User: What surface does this minibinder cover on its target, a bacterial 4-oxalocrotonate tautomerase-like domain-containing protein?

Target: MPMIDVYATAGTFTDPHGLARSLADAVMAVEQVPDIAMFRKNTAAFVHELPSGAISNVDGDRDYVRVQVLTNAGALDRGKQIEVVRQLTDLIAEAGVPAERVWVLLTEAPEGGWGLEGHAHTNAELVAAARAELSAHRADAGR

Starting binder: MSAEERARVAAAVARIEELLAEIRELIRQLRAGGEPVPFSQLILELLVERAAEAGKRGLISAEEAYEFLVQAKEQLERDLEEQRRRQ

Backbone model:
Amino acid sequence: MPMIDVYATAGTFTDPHGLARSLADAVMAVEQVPDIAMFRKNTAAFVHELPSGAISNVDGDRDYVRVQVLTNAGALDRGKQIEVVRQLTDLIAEAGVPAERVWVLLTEAPEGGWGLEGHAHTNAELVAAARAELSAHRADAGR
Amino acid sequence: MSAEERARVAAAVARIEELLAEIRELIRQLRAGGEPVPFSQLILELLVERAAEAGKRGLISAEEAYEFLVQAKEQLERDLEEQRRRQ
């Protein structure tokens, strides 16, 4: 269910929506959750286009892109963290930004801090909802 | 269903159940560590039960189910090693 934020100078990407969708698809694939509506609807990416000169590192470079990935607590083990960083860097590089100018940073919401539809979900509550959706699909398929 | 087919299905179910018992013991040990259960572990627990049921019902081959359960066991073994290193 990750939320992905990309920060780049306006005009960096020719297809921001296509990039956002590709980033969301990649992170969901690495996470290896069931392919159900709950996870598809709630895995998203946002491309934030900033005015020229609004980005700077300590040296004054303006051409970095930052990708922030927010996950549920413990959604990505060490191997998955490595793979998310690699895949998201590659996707940004394919979109025209040199890999050495890309930051991919991973953060987690605290356990119980996942707000959907006005409810702060725990990991156990989310997985219980996923189990219920999967059970409903089985009942529909049992014809 | 022939007696031979029933025996083959029963043998496949027995293999899956044996591997499930090993996986459930690993999960028990991980949960006994007292740390909050990571989201990835809860998802893996769900997928294990689902793959085992699918293999027992013939919705996927018993070999496919068994291969997934072996991979899940190996992941849980690594997770338990990592938890012990943090302790």
């Amino acid at each position: 269910m990750p939320m992905i934020d990309v920060y780049a100078t306006a005009g960096t990407f020719t297809d921001p929506h296509g990039l956002a969708r590709s980033l969301a698809d990649a992170v969901m694939a690495v996470e290896q959750v069931p392919d159900i509506a709950m996870f598809r609807k709630n895995t998203a990416a946002f491309v934030h286009e900033l005015p020229s000169g609004a980005i700077s590192n300590v040296d004054g470079d303006r051409d970095y892109v930052r990708v922030q990935v927010l996950t549920n607590a413990g959604a990505l083990d060490r191997g998955k963290q490595i793979e998310v960083v690699r895949q998201l860097t590659d996707l940004i590089a394919e979109a025209g930004v040199p890999a050495e100018r890309v930051w991919v940073l991973l953060t987690e919401a605290p356990e119980g801090g996942w707000g959907l539809e006005g409810h702060a979900h725990t990991n156990a509550e989310l997985v219980a909802a996923a189990r219920a959706e999967l059970s409903a699909h089985r009942a529909d398929a049992g014809r | 269903m022939s007696a031979e087919e029933r025996a083959r299905v029963a043998a496949a179910v027995a293999r899956i159940e044996e591997l499930l018992a090993e996986i459930r013991e690993l999960i028990r040990q991980l949960r006994a560590g007292g740390e909050p259960v990571p989201f990835s572990q809860l998802i893996l627990e769900l997928l294990v039960e689902r793959a085992a049921e699918a293999g027992k019902r013939g919705l996927i081959s018993a070999e496919e189910a068994y291969e997934f359960l072996v991979q899940a066991k190996e992941q849980l073994e690594r997770d338990l090693e990592e938890q012990r290193r943090r302790q």

Advisor: Its second helix lies along the target helix bearing Asn123, Val127, Arg131, Leu134 and Arg138, and touches target loops around Pro34 and Gly74. Its third helix passes near target Asp77. All structures and binding effects here come from computation, not measurement.

User: What happens with the binder mutations Leu42Val and Glu53Asp?

Advisor: Predicted binding is reduced. Val42 still rests against target Asn123 and Val127, and Asp53 gains a salt bridge to target Arg138, but binder Phe39 loses touch with Val127. The shorter valine may support that nonpolar cluster less well. The starting design remains the current lead.

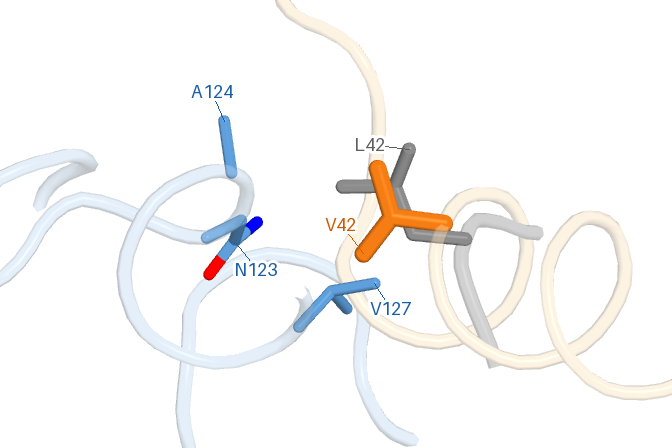
Leu42Val beside target Asn123, Ala124 and Val127, with the old side chain gray, the new one orange and target residues blue. Only one of the repeated predictions is pictured each time, with dashes for its possible hydrogen bonds; the description keeps to bonds found in a majority of the models.

User: How about Arg50Tyr with Ala54Glu?

Advisor: This pair is expected to enhance affinity and enters the current lead. Binder Arg50 lies against target Leu134 but puts positive charge near target Arg138. Tyr50 contacts both, plausibly replacing repulsion with aromatic packing. Position 54 has no stable contact before or after.

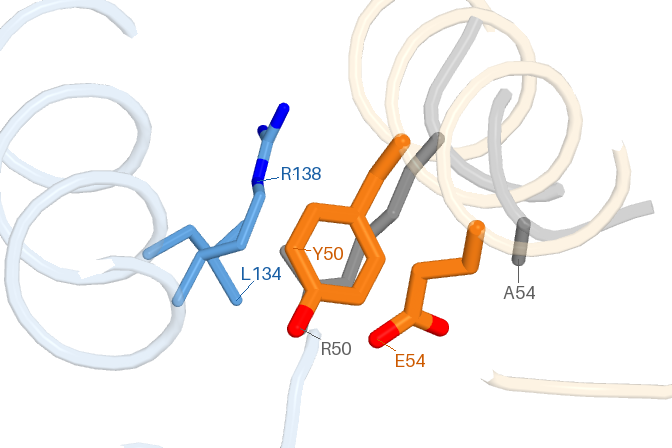
Arg50Tyr and Ala54Glu with target Leu134 and Arg138.

User: And Ser40Gly, Glu74Ala and Leu76Phe?

Advisor: Predicted binding is improved, so all three are carried forward. Binder Gly40 keeps the backbone hydrogen bond to target Gly74, while giving up serine's additional bond there and its contact with target Ala75. Binder positions 74 and 76 make no lasting target contact. Glycine may fit the loop more easily, but the contacts don't explain the gain.

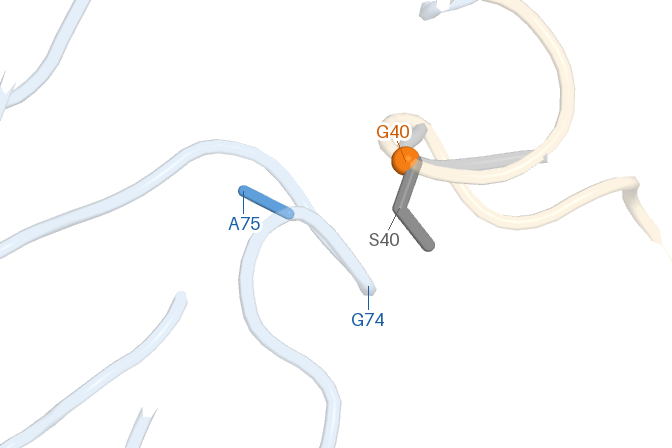
Ser40Gly beside target Gly74 and Ala75.

User: What do Phe39Leu, Ile43Gln and Leu46Ile do?

Advisor: They are expected to reduce affinity sharply, and no reliable binding arrangement emerges. In the current lead, binder Phe39 nestles among target Phe39, Asn72, Ala75, Asn123, Leu126 and Val127. Binder Ile43 covers target Val33, Pro34, Phe39 and Val127, while Leu46 lies along the target helix. Shrinking, polarizing and reshaping these side chains together probably disrupts the hydrophobic center.

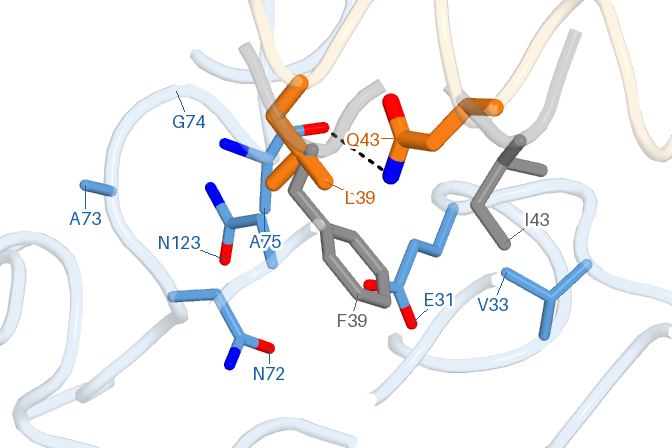
Phe39Leu and Ile43Gln near target Val33, Asn72, Ala75 and Asn123.

User: What about Arg24Gln and Glu54Ala?

Advisor: Predicted binding is essentially unchanged, and the current lead stays. Binder position 24 has no persistent target contact, and either residue at 54 only grazes target Arg138. This suggests that Tyr50 contributes more than Glu54 to their joint gain.

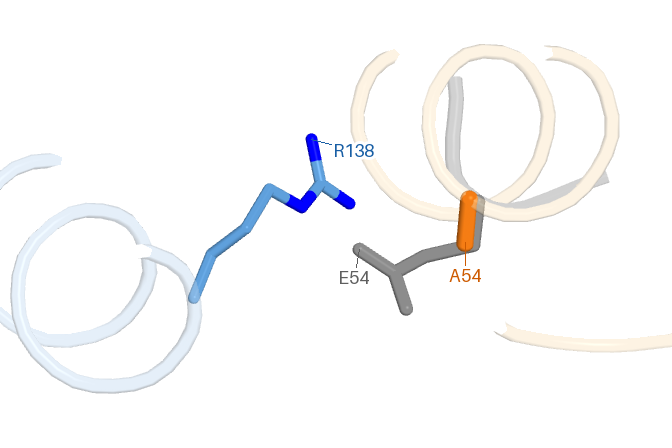
Glu54Ala near target Arg138.

User: How does Leu19Glu with Leu26Val fare?

Advisor: Predicted binding is greatly improved, and both join the current lead. These positions in the binder's first helix make no stable target contact before or after. Elsewhere, binder Glu45 gains a salt bridge to target Arg131, Gln75 a hydrogen bond to target Lys80, and Pro36 a contact with target Glu111. The effect may be indirect, through how the binder's helices settle together.

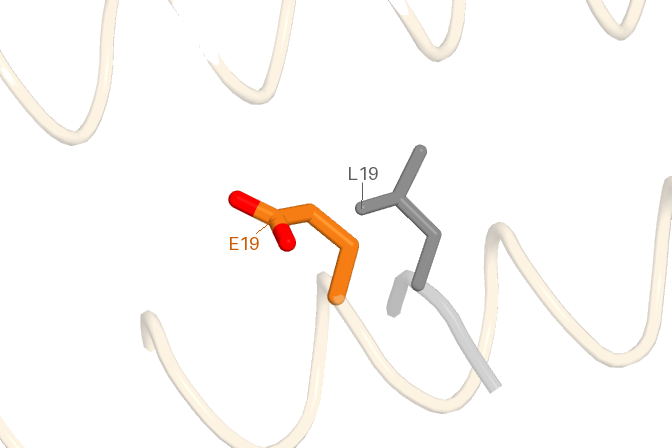
Leu19Glu, with the old binder overlaid on the new pose and no target residue close enough to draw.

User: And Val26Leu with Arg85Glu?

Advisor: The pair is expected to reduce affinity greatly, so Val26 and Arg85 stay. Binder Arg85 rests against target Arg78 despite their like charges; Glu85, though oppositely charged, makes no lasting contact. Restoring Leu26 adds no direct contact, and the new bonds from binder Glu45 and Gln75 disappear. That fits an indirect role for Val26, though either mutation could be responsible.

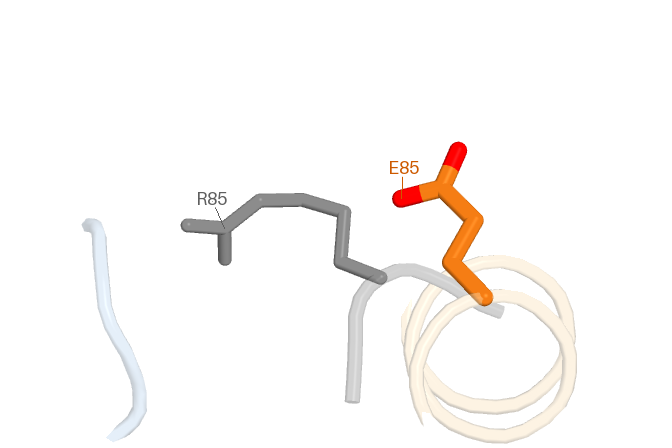
Arg85Glu, with the old binder overlaid on the new pose and no target residue close enough to draw.

User: What comes of Phe39Gln and Glu82Trp?

Advisor: Predicted binding is severely reduced, with no dependable model of the complex. Glutamine puts a polar amide where binder Phe39 fills a largely nonpolar pocket. Tryptophan replaces binder Glu82, which touches target Asp77 and hydrogen-bonds to the backbone of target Arg78. Either loss could matter.

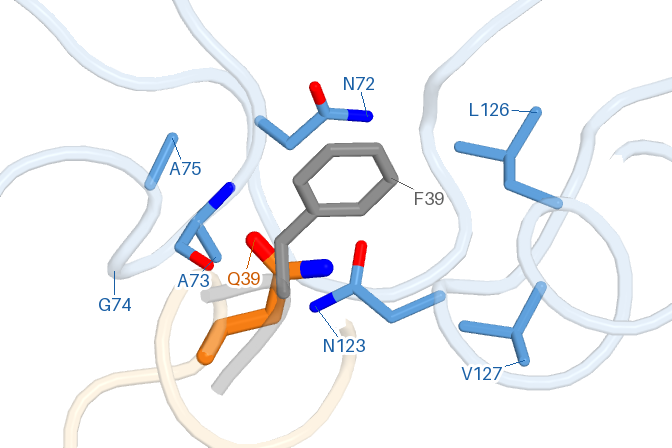
Phe39Gln among target Asn72, Ala75, Asn123, Leu126 and Val127.

User: What about Leu42Lys with Glu53Ser?

Advisor: A large reduction in affinity is expected, and the binder's placement becomes uncertain. In the current lead, Glu53 only brushes target Arg138, whereas Leu42 sits against target Asn123 and Val127. Forcing a charge onto that patch is the likelier cause.

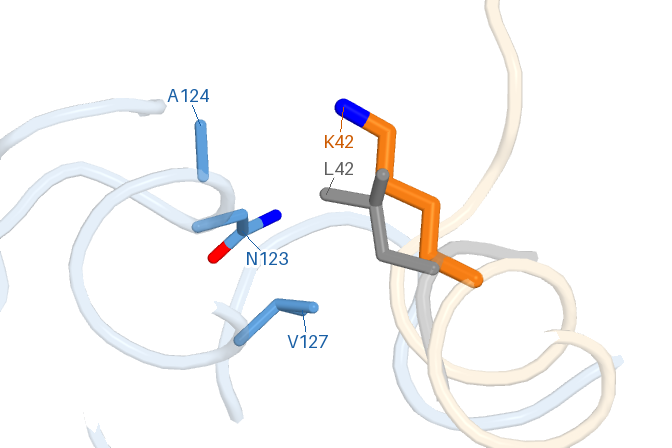
Leu42Lys beside target Asn123, Ala124 and Val127.

User: And Leu42Gln with Arg85Gln?

Advisor: Predicted binding is greatly reduced. Binder Gln42 still reaches target Asn123 and Val127, but the backbone hydrogen bond from binder Val37 to Asn123 goes, as does Glu45's salt bridge. Gln85 loses the contact with target Arg78. Leucine's size and nonpolar character may both matter at 42, although each replacement comes with another mutation.

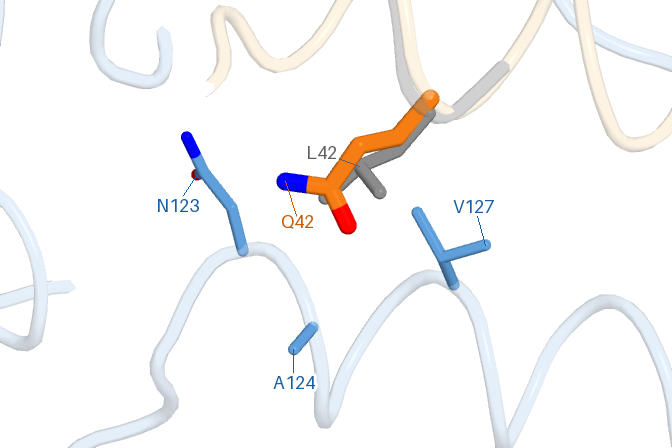
Leu42Gln beside target Asn123, Ala124 and Val127.

User: How do Glu49Tyr and Glu53Leu turn out?

Advisor: They are expected to reduce affinity substantially. Binder Glu49 forms a salt bridge with target Arg131, which Tyr49 scarcely reaches, and Leu53 loses the faint contact with target Arg138. Binder Glu54 picks up a salt bridge to Arg138, but removing two acids from this positive surface apparently costs more.

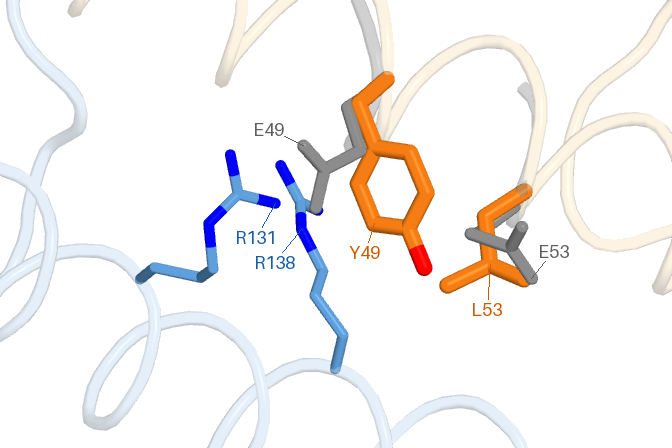
Glu49Tyr and Glu53Leu with target Arg131 and Arg138.

User: What about Arg31Val, Arg78Lys and Arg85Thr in the binder?

Advisor: Predicted binding is reduced. Val31 loses a marginal contact with target Ala124, Lys78 only skims target Asp77 where arginine rests against it, and Thr85 no longer holds against target Arg78. Binder Arg86 also loses its salt bridge to target Glu108. Arginine's reach may help at these edges.

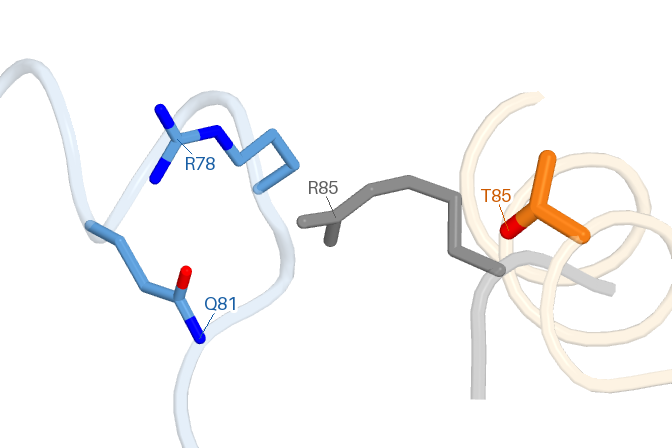
Arg85Thr near target Arg78 and Gln81.

User: And Glu49Trp with Glu82Arg?

Advisor: Here predicted binding is strongly reduced. Binder Trp49 lies against target Arg131 but cannot replace the salt bridge. Arg82 bonds to the backbone of target Leu76, giving up glutamate's contacts with target Asp77 and Arg78. Both mutations make the binder more positive near target arginines, which is probably unfavorable.

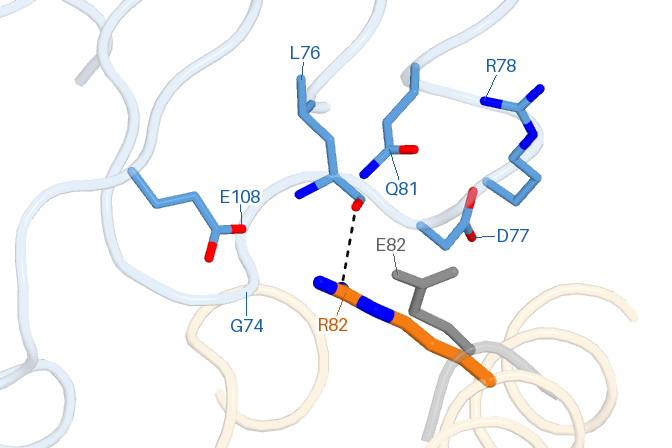
Glu82Arg near target Leu76, Asp77 and Arg78.

User: What follows from Phe39Lys, Gly40Phe and Glu49Asp?

Advisor: Affinity is expected to be much reduced, and no trustworthy bound structure results. Binder Lys39 would bring charge into the phenylalanine's pocket, Phe40 could crowd the backbone pairing with target Gly74, and Asp49 has less reach toward target Arg131. Their effects cannot be separated.

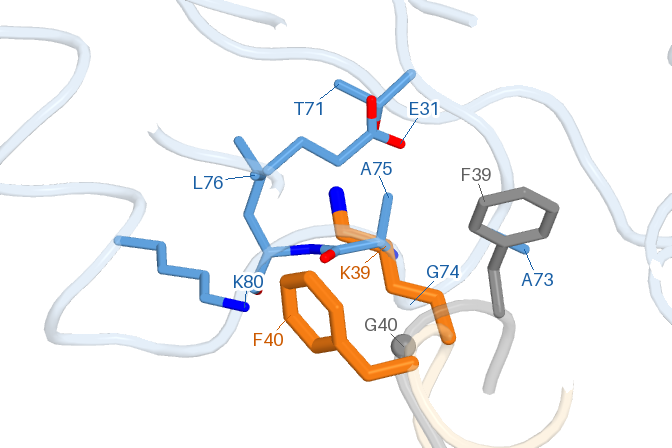
Phe39Lys and Gly40Phe overlaid on the earlier design's pose, near target Ala73, Gly74 and Ala75.

User: How about Glu45Gly and Glu82Ile?

Advisor: Predicted binding is heavily reduced, leaving the docking in doubt. Glycine removes binder Glu45's salt bridge to target Arg131 and may loosen the helix. Isoleucine's side chain cannot make Glu82's hydrogen bond to the backbone of target Arg78.

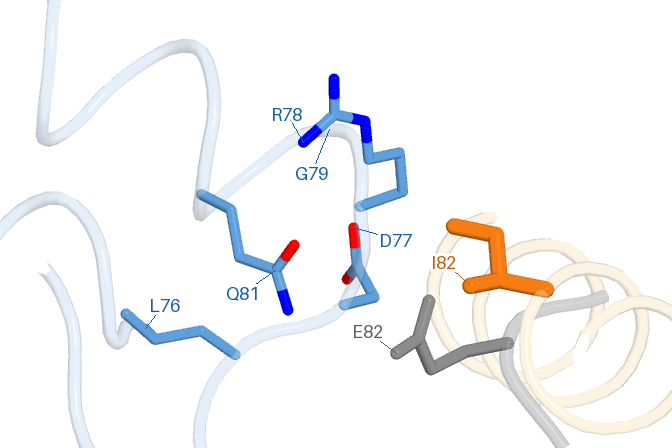
Glu82Ile overlaid on the earlier design's pose, near target Asp77, Arg78 and Gln81.

User: And Tyr50Ile with Gln75Ala?

Advisor: These are expected to reduce affinity. Binder Ile50 keeps target Leu134 but loses Arg138, which a broad ring seems better able to reach. Ala75 gives up glutamine's hydrogen bonds to target Asp77 and Lys80.

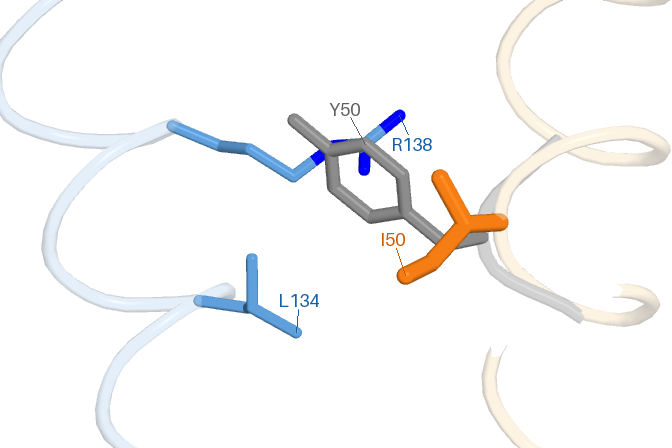
Tyr50Ile with target Leu134 and Arg138.

User: What do Leu46Tyr and Arg85Tyr do?

Advisor: Predicted binding is greatly reduced. Binder Tyr46 retains target Arg131 and Leu134 but loses Val127 and Ala130, suggesting that the ring fits this spot less well than leucine. Tyr85 makes no stable contact with target Arg78.

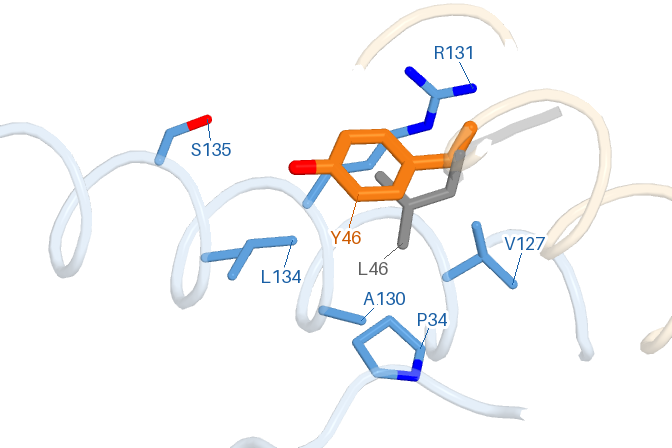
Leu46Tyr among target Val127, Ala130, Arg131 and Leu134.

User: What about Gln75Lys with Arg85Asp?

Advisor: The expected reduction in affinity is large. Binder Lys75 forms a salt bridge with target Asp77 but loses the bond to target Lys80. Asp85 loses target Arg78, and binder Arg78 and Glu82 both lose Asp77. The new charge pair apparently cannot offset this wider loss along the third helix.

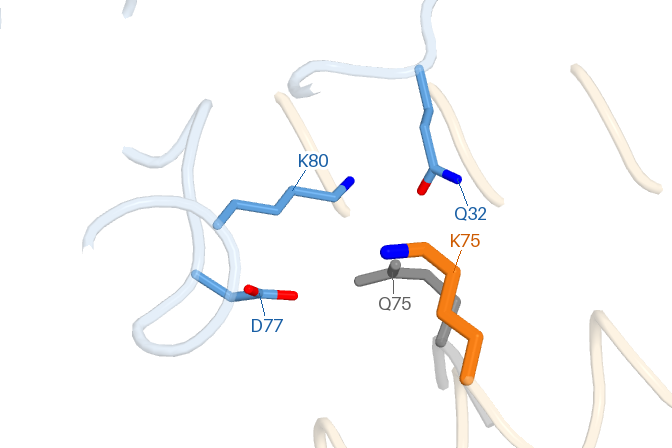
Gln75Lys near target Gln32, Asp77 and Lys80.

User: Which design is best overall, and what does this target want?

Advisor: The best is the current lead, carrying Leu19Glu, Leu26Val, Ser40Gly, Arg50Tyr, Ala54Glu, Glu74Ala and Leu76Phe. Its interface is confidently modelled, and its predicted binding is greatly improved over the start.

Final binder: MSAEERARVAAAVARIEEELAEIREVIRQLRAGGEPVPFGQLILELLVEYAAEEGKRGLISAEEAYEFLVQAKAQFERDLEEQRRRQ

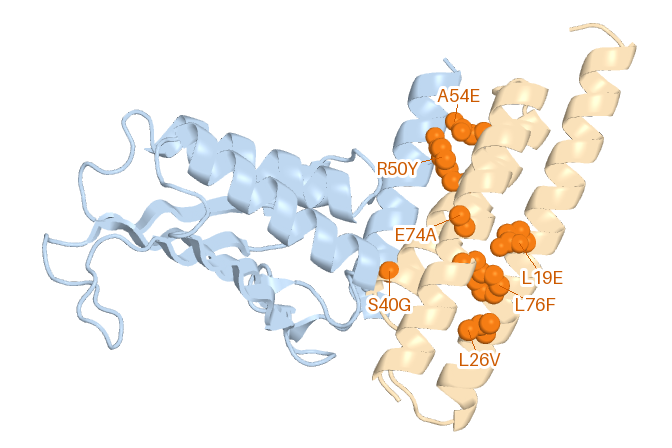
The whole final complex, with the target pale blue, the binder pale orange and side chains that differ from the start as orange spheres.

Because the mutations come in groups, individual preferences are inferences. The predictions favor a hydrophobic center on the binder's second helix: aromatic Phe39 in the pocket, with Leu42, Ile43 and Leu46 around target Val127. They favor a small residue at binder position 40 against target Gly74, glutamates at 45 and 49 for target Arg131, and tyrosine at 50 across target Leu134 and Arg138.

On the binder's third helix, they favor Gln75, Arg78, Glu82 and Arg85 along the target stretch from Asp77 to Lys80. Away from the interface, they favor Glu19 together with Val26.

They disfavor polar, charged or ill-fitting side chains in the hydrophobic center, removing the acids facing target Arg131, and trading established contacts for a single new salt bridge.